Nanobody changes against a PqqD family protein

Target, a bacterial PqqD family protein (possibly one domain of it): MNASTGQLDIKFEKNPSVVTRKVAGETILVPITKSIGNEPCLYTLDDTATFLWERLDGQRTGRDLVNELALSYEVGQEQAVTDVQAFLEQLKSVELVRSL

Starting nanobody (VHH), the first reference: QVQLQESGGGLVQAGGSLRLSCAASGRTSGINVMAWFRQTPGKEREFVAAITLGGGIKLYADSVKGRLTISRGNAKNTVSLQMNVLKPDDTAVYYCAANNGVNFRGYEYWGQGTQVTVSS

The two are predicted to dock like this:
């Protein structure tokens, strides 16, 4: 388990086997293969997590995500780093995102 | 070294609502995920919902989506489960669970459970 600043220099993308839906103002992620979470479960993202999810394009690094979050929200740089690292670690642990 | 205390269970008529709460105490500094499970007698424990305490991600079993909502509570390391439009099939002992990792599986800490009974 590596919670390191190394994530900030790595590019990330959405796992292509995840379907994104917007329902009642919430972003819902539905994995469509059993290799991503083996149970019939749904993930929902809050506003900040949705902002980051929408920017997982295989071209942005963790640092790019930090900078964009800090610019778009009233959050300091250190808090943005913390939020992005937690987001990436959590989604990677359930295979909703992939590092490149 | 982590204690989980559930509250808010009880008897409610079908169509009604309840709000369960769970608070973690003790050595909580590493708790990252909290969850609700439920169990009826003679059946295996069933996952209901989980939430990351720092990352804004919620996970729901398909069977409860839209009726049950997990949220962070006002106090640190507290979560709640809002249960709406309750059905007799929701009758169960509801358990709070927690773990130190980012994994939504394999929970290290468990509460003693709170009974929810939904009458028709």
């Amino acid at each position: 388990m590596n919670a390191s600043t190394g994530q900030l220099d790595i590019k990330f993308e959405k796992n292509p086997s995840v379907v994104t839906r917007k329902v009642a103002g919430e972003t819902i992620l539905v994995p469509i293969t059993k290799s991503i979470g083996n149970e019939p479960c749904l993930y929902t993202l809050d506003d900040t997590a949705t902002f980051l999810w929408e920017r997982l394009d295989g071209q942005r690094t963790g640092r790019d995500l930090v900078n964009e979050l800090a610019l778009s929200y009233e959050v300091g740089q250190e808090q943005a780093v913390t939020d992005v690292q937690a987001f990436l670690e959590q989604l990677k642990s359930v295979e909703l995102v992939r590092s490149l | 070294q982590v204690q989980l205390q559930e509250s808010g269970g009880g008897l409610v008529q079908a169509g009604g609502s309840l709000r369960l709460s769970c608070a973690a105490s003790g050595r909580t500094s590493g708790i990252n995920v909290m969850a609700w499970f439920r169990q009826t007698p003679g059946k295996e424990r069933e996952f209901v919902a989980a939430i990351t305490l720092g990352g804004g991600i919620k996970l729901y079993a398909d069977s409860v989506k839209g009726r049950l909502t997990i949220s962070r509570g006002n106090a640190k390391n507290t979560v709640s489960l809002q249960m709406n439009v309750l059905k007799p099939d929701d009758t169960a002992v509801y358990y709070c669970a927690a773990n130190n990792g980012v994994n939504f599986r394999g929970y290290e800490y468990w509460g003693q459970g709170t009974q929810v009974t939904v009458s028709s």

Residues are numbered sequentially along each chain as shown. Every structure here is modelled, and every verdict on binding is a prediction drawn from a score of the modelled interface, not a measurement.

The site on the target combines a strand, C41 to L45, with a helical face that includes Q90, L91 and V94. Nonpolar and aromatic side chains sit beside acidic ones, notably E39, D46, D83 and E89. In the starting model, the nanobody's CDR2 and the framework just after it run along the target strand. Backbone hydrogen bonds pair binder G56 with D46, K58 with T44, Y60 with L42 and D62 with P40. Around them, binder I57 packs against L45, Q90 and L91, while L59 covers C41, L42 and Y43. From CDR3, V102 reaches Q90 and S93, and F104 rests on Y43 and V94.

Each variant below is compared with the reference, the best design so far, and replaces it only if predicted to be better.

1. The first variant carries one change in CDR1, V33→N. It is predicted to bind far better and becomes the reference. V33 has no steady contact with the target; N33 just reaches target Q90. An amide is a more natural neighbor for glutamine's polar side chain than valine is, though so light a contact cannot fully account for so large a gain.

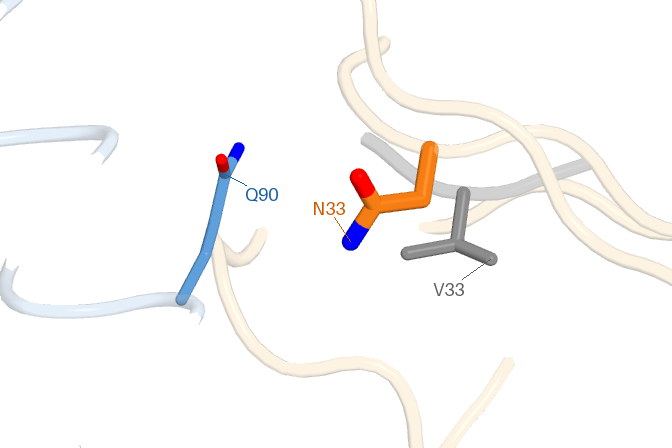
V33→N beside target Q90, with the old side chain in gray, the new one in orange and the target residue in blue. These views use one predicted model apiece and draw its polar contacts as dashes; the text counts only contacts that most of the models share.

2. This variant combines G56→S in CDR2 with R105→F in CDR3. It outperforms the reference in silico and takes its place. S56 keeps the backbone hydrogen bond with target D46. R105 gives up a side-chain hydrogen bond to the backbone of S93, and F105 packs against E39 and C41 instead. Phenylalanine's nonpolar ring plausibly suits C41, but the two changes are not separated.

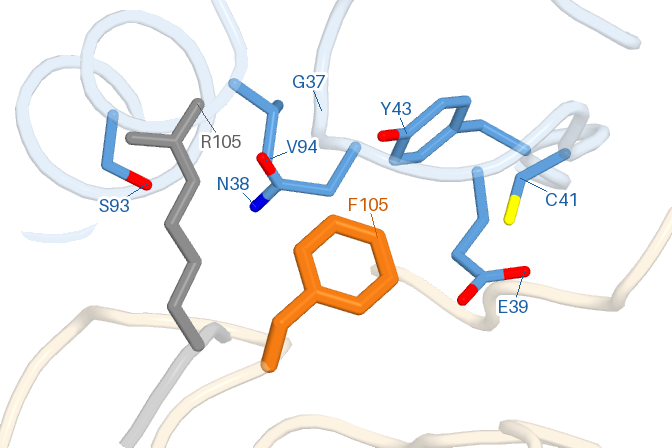
R105→F in CDR3, near target residues E39, C41, Y43, S93 and V94.

3. Three changes come together here: G55→F and K58→Q in CDR2, and F105→L in CDR3. The calculation strongly disfavors them, and the reference stands. F55 packs against target T48, A49, L52, D83 and F87, where G55 only grazed D46. Q58 keeps its backbone pairing with T44 and adds another hydrogen bond to it. L105 still meets E39 but loses C41. The contacts mostly grow, so they do not explain the drop.

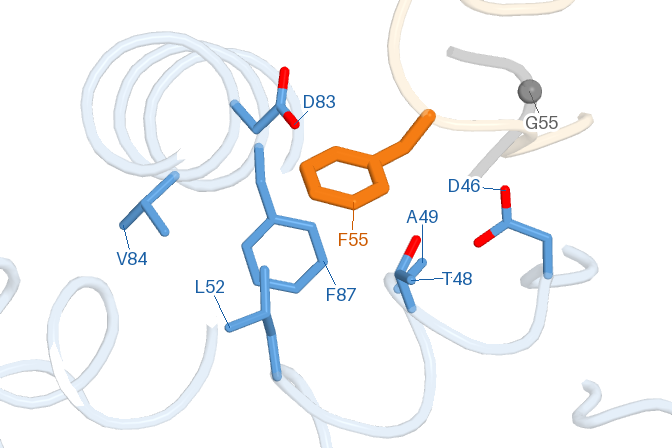
G55→F near target T48, A49, L52, D83 and F87, with the old binder laid onto the new pose.

4. The next variant pairs L59→F in CDR2 with G101→L in CDR3. It is predicted to be much worse and is not carried forward. In the reference, L59 packs against target C41 and Y43, while G101 has no steady contact. The model gives no trustworthy placement for the variant, so what F59 and L101 would touch is unknown, and the cause stays open.

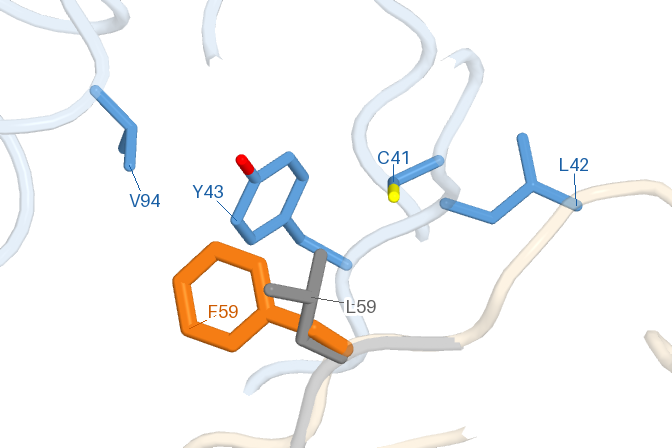
L59→F near target C41, L42, Y43 and V94, with the variant laid onto the earlier design's pose.

5. Two CDR3 glycines become acidic in this variant: G101→D and G106→E. The pair is predicted to be tolerated, with essentially no change, and the reference is kept. Neither glycine steadily touches the target, and neither do D101 and E106. Side chains that stay clear of the interface would be expected to matter little.

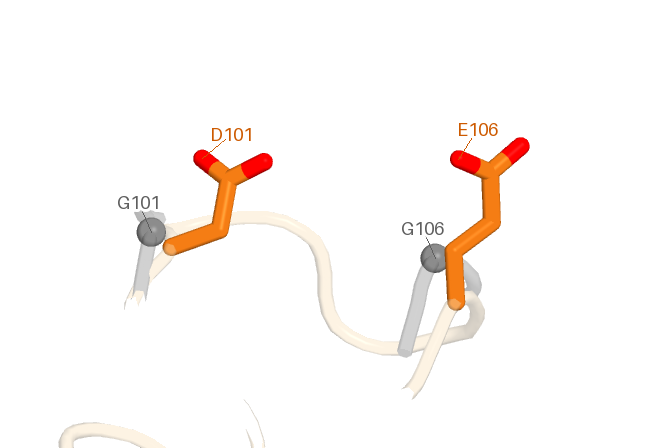
G101→D and G106→E in CDR3, with no target residue close enough to be drawn.

6. A single CDR2 change, S56→Q, is tested next. The calculation scores it about level with the reference, which remains in place. Q56 preserves the backbone hydrogen bond with target D46 and adds side-chain packing on that residue, while binder F105 gains contact with N38. Glutamine is polar and uncharged, so it can plausibly sit beside an aspartate without repelling it.

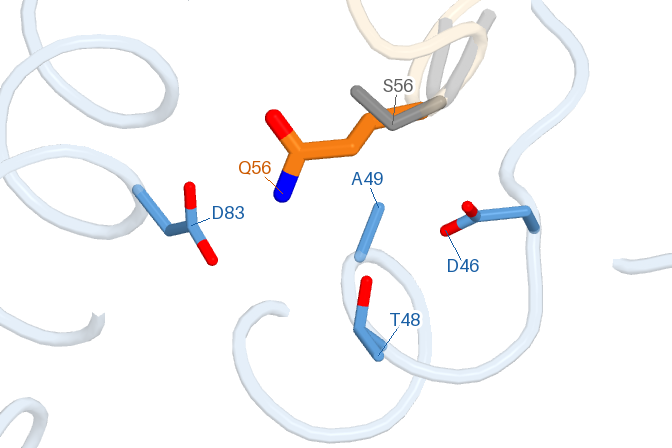
S56→Q near target D46, T48, A49 and D83.

7. This variant makes two CDR3 changes, V102→A and F104→Y. Together they are predicted to be severely damaging, so neither is kept. V102 packs against target E89 and Q90 and makes a backbone hydrogen bond to S93; A102 has no steady contact. F104 covers Y43, Q90 and V94, whereas Y104 meets only E89. The pose shifts, and I57 trades L45 and L91 for F87. Alanine's smaller side chain may leave too little nonpolar surface here, but the blame cannot be divided.

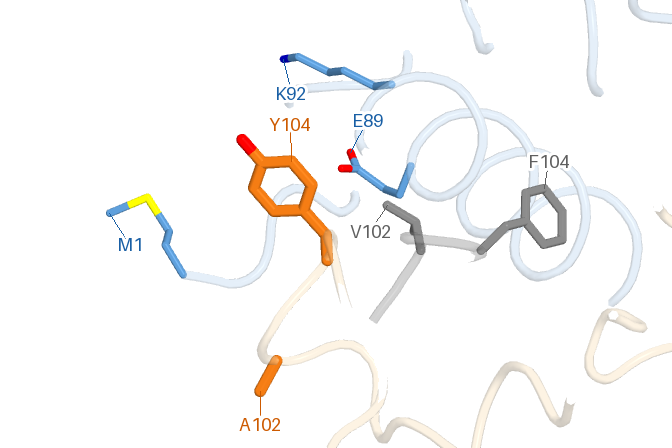
V102→A and F104→Y near target M1, E89 and K92, with the old binder laid onto the new pose.

8. At position 59 in CDR2, L59→H is made alone. It underperforms the reference by a wide margin in silico and is dropped. H59 keeps the packing on target C41 and Y43 and even gains a hydrogen bond to Y43. Elsewhere, V102 loses E89 and F105 loses E39. Those losses accompany the poor result, but the contacts at position 59 itself do not explain it.

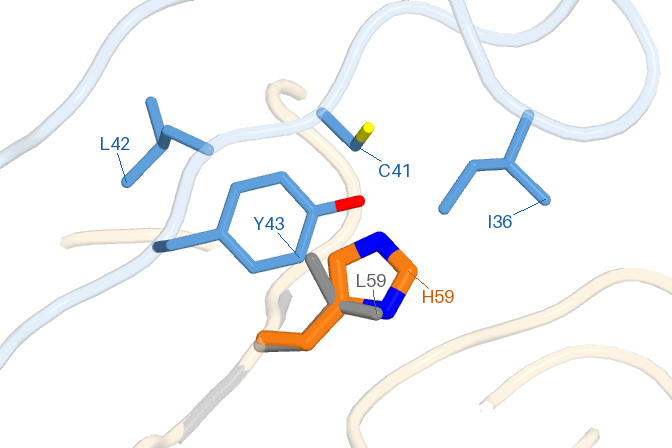
L59→H near target I36, C41, L42 and Y43.

9. N33→D in CDR1, S56→G in CDR2 and F104→I in CDR3 make up this variant. It is predicted to bind far worse, leaving the reference unchanged. The reference residues supply, in turn, a light touch on target Q90, a backbone bond with D46, and packing on Y43, Q90 and V94. No reliable pose emerges for the replacements, so the contacts cannot say which change does the harm.

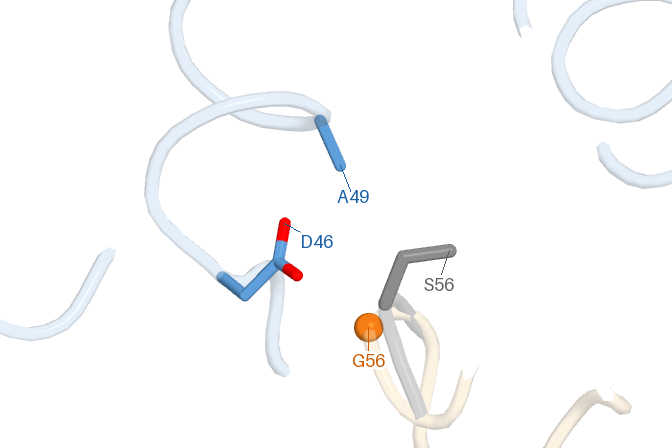
S56→G near target D46 and A49, with the variant laid onto the earlier design's pose.

10. Here S56→P in CDR2 joins F104→L in CDR3. The calculation disfavors the pair heavily, and the reference holds. S56 pairs through its backbone with target D46, and F104 packs on Y43, Q90 and V94. The variant's own contacts cannot be read because its placement is uncertain. Proline restricts the backbone, which may disturb the pairing at this position, though F104→L could be equally responsible.

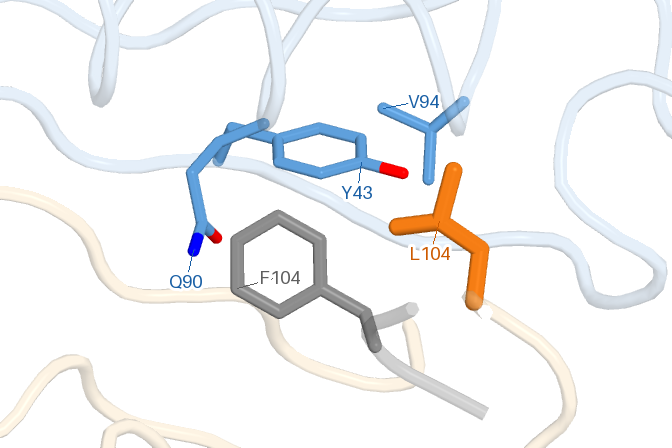
F104→L near target Y43, Q90 and V94, with the variant laid onto the earlier design's pose.

11. S56→A in CDR2 is combined with F104→Y in CDR3. The result is predicted to be much worse, and the reference is retained. A56 loses the backbone bond with target D46 and only brushes D46, T48 and D83; Y104 has just a glancing contact with E89. V102 also leaves Q90, and F105 leaves E39. Alanine still has a backbone able to hydrogen bond, so the lost pairing more likely reflects the shifted pose than the missing hydroxyl.

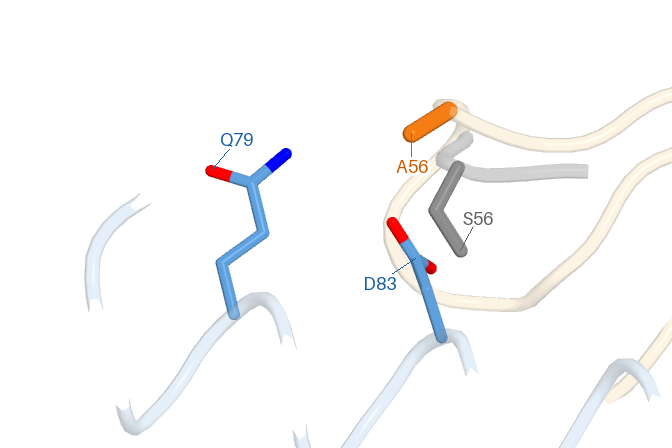
S56→A near target Q79 and D83, with the old binder laid onto the new pose.

12. This variant carries N32→L in CDR1, K58→R in CDR2 and F104→I in CDR3. It falls far below the reference in silico and is set aside. L32 touches target Q90 as lightly as N32 did, and R58 keeps its backbone pairing with T44 while adding packing there. I104, however, keeps only V94. V102 loses Q90, and F105 loses E39 and C41. Isoleucine has no aromatic ring and may cover Y43 less well, but the change is not isolated.

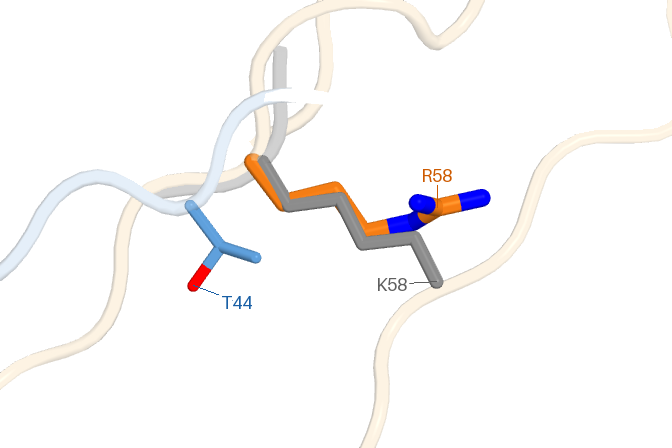
K58→R near target T44.

13. G55→H in CDR2 is tested by itself. It is predicted to be strongly damaging, and G55 stays in the reference. H55 forms a hydrogen bond to target T48 and packs on D83, where G55 barely met D46. The wider interface pays: I57 loses L91, V102 loses Q90 and F105 loses E39. Binder E46 also comes close to target E39, and repulsion between these like charges may contribute.

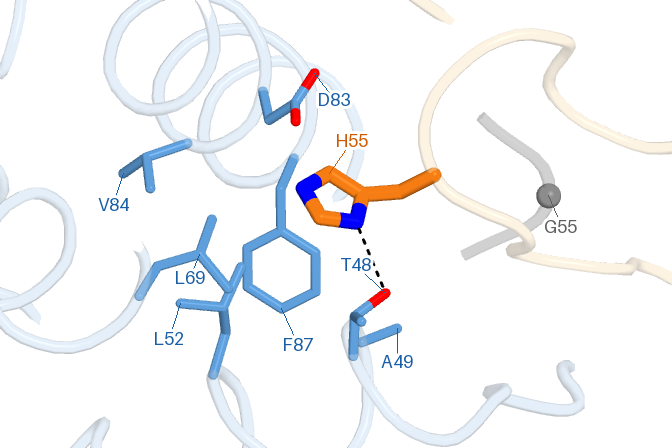
G55→H near target T48, A49, D83 and F87, with the old binder laid onto the new pose.

14. The next two changes are L59→F in CDR2 and F105→N in CDR3. They are predicted to bind far worse together, and the reference remains. The binder adopts a different pose, in which F59 packs against target L45, F87, Q90 and L91 instead of C41 and Y43. N105 has no steady contact, whereas F105 met E39 and C41. Polar asparagine is a poor substitute for a nonpolar ring beside C41, though the altered pose clouds any single cause.

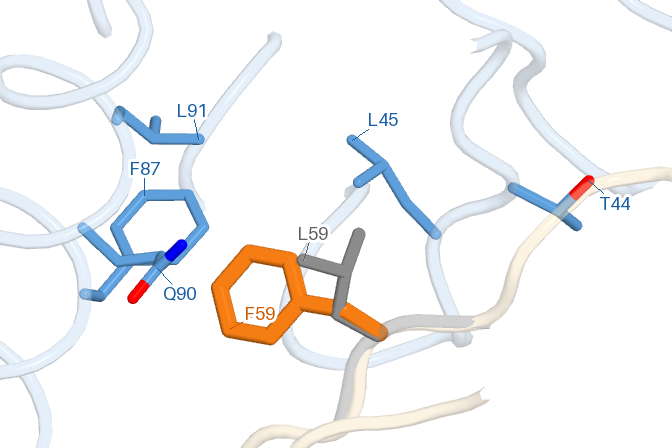
L59→F near target T44, L45, F87, Q90 and L91, with the old binder laid onto the new pose.

15. Position 33 in CDR1 is changed alone, N33→S. The calculation disfavors it by a large margin, so N33 is kept. S33 loses even the light contact with target Q90. V102 also leaves Q90, and F105 leaves E39 and C41. Serine is polar too, but shorter than asparagine, which may put Q90 out of reach.

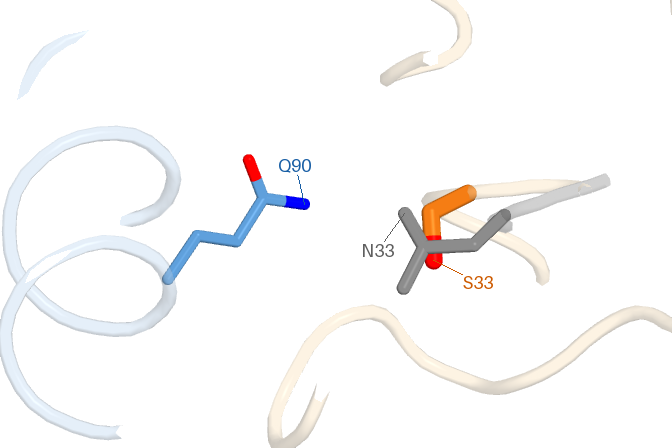
N33→S near target Q90.

16. Neighboring CDR2 residues change together: K58→M and L59→Y. The variant is predicted to be far inferior, and the reference is unaltered. K58 pairs through its backbone with target T44, and L59 packs on C41 and Y43. The model cannot place the new version with confidence, so its contacts offer no explanation.

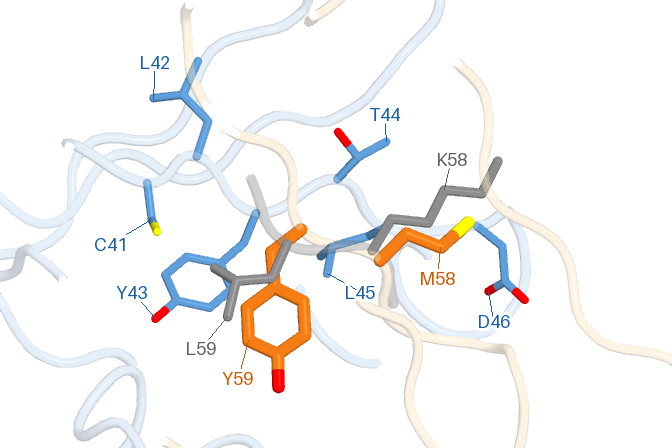
K58→M and L59→Y near target C41, L42, Y43, T44, L45 and D46.

17. S56→K and L59→S in CDR2 are joined by F104→Y in CDR3. This variant is predicted to bind worse, a plain loss rather than a large one, and is not adopted. K56 keeps the backbone bond with target D46, packs on D46 and D83, and hydrogen bonds to T48. S59 retains Y43 but not C41, and Y104 retains only V94; V102 loses E89 and Q90. Lysine's positive charge suits the two aspartates, but that apparent benefit does not offset the rest.

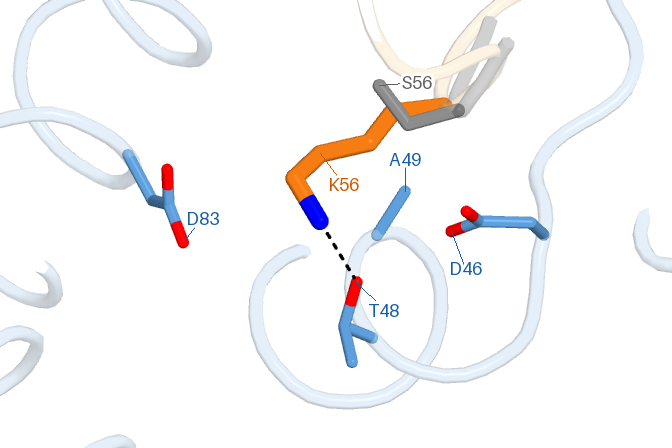
S56→K near target D46, T48, A49 and D83.

18. G54→D and L59→K in CDR2 are combined with G106→E in CDR3. The combination is predicted to be advantageous and becomes the reference. K59 still packs on target C41 and Y43, as lysine's long, largely nonpolar chain plausibly allows. Y60 gains L42, and the D62 side chain hydrogen bonds to the backbone of C41. Against this, F47 loses C41, F105 loses E39 and C41, and D54 sits near like-charged D83. E106 makes no steady contact. The gain belongs to the set, not to any one change.

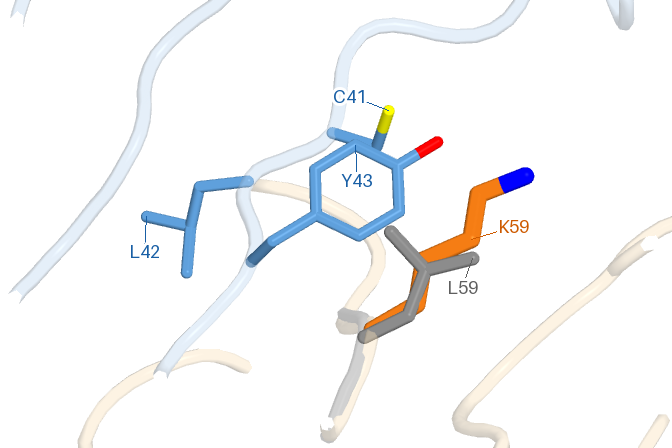
L59→K near target C41, L42 and Y43.

The last variant is the best design overall, predicted to bind far better than the starting nanobody. It carries N33, D54, S56, K59, F105 and E106.

Final nanobody: QVQLQESGGGLVQAGGSLRLSCAASGRTSGINNMAWFRQTPGKEREFVAAITLDGSIKKYADSVKGRLTISRGNAKNTVSLQMNVLKPDDTAVYYCAANNGVNFFEYEYWGQGTQVTVSS

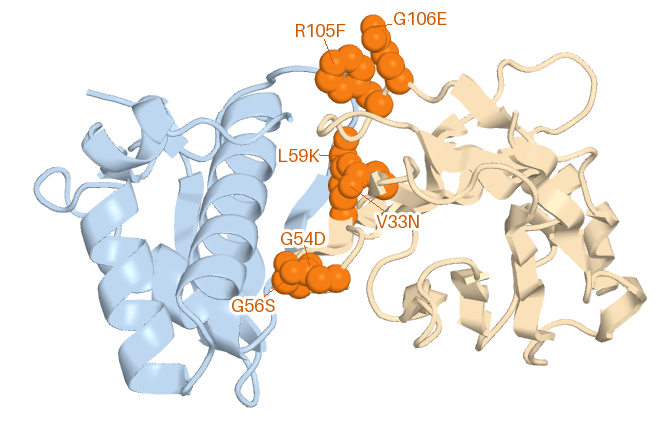
The whole final complex, with the target in pale blue, the binder in pale orange and the side chains that differ from the start as orange spheres.

What this target wants, as far as the predictions show, is a CDR2 edge that pairs with its strand while side chains on either side cover the nonpolar surface. The final model keeps backbone pairing from S56, K58, Y60 and D62 to target D46, T44, L42 and P40. I57 packs on L45 and L91.

Position 33 gives the clearest lesson. The predictions favor asparagine, which hydrogen bonds to target Q90 in the final model; valine and serine both fare much worse in single comparisons. At 55, they favor glycine: histidine alone is strongly disfavored, and phenylalanine appears only in a losing combination. Extra local contacts there do not guarantee a better interface.

At 56, the backbone bond matters more visibly than the side chain. Serine serves well and glutamine is about equal, while proline, alanine and lysine appear only in losing mixtures. At 59, the side chain should cover C41 and Y43. Leucine does so, and lysine does so within the winning set, but histidine keeps those contacts and still fails, so contact alone is no guide. Phenylalanine, tyrosine and serine lose there in company with other changes.

In CDR3, the predictions favor keeping V102 against E89 and Q90, and F104 against Y43 and V94. Every combination that replaces F104 with tyrosine, isoleucine or leucine loses, though none tests that change alone. A nonpolar aromatic at 105 is also favored, with the same reservation; in the final model it packs on I36.

Positions 101 and 106 appear free to vary, since acidic residues there together change little. An acidic residue at 54 is less settled: it belongs to the winning set despite sitting near D83, and its own effect is unknown. Overall, the predictions favor protecting the strand pairing and the CDR3 packing, and avoiding bulk at 55 or a shortened side chain at 33.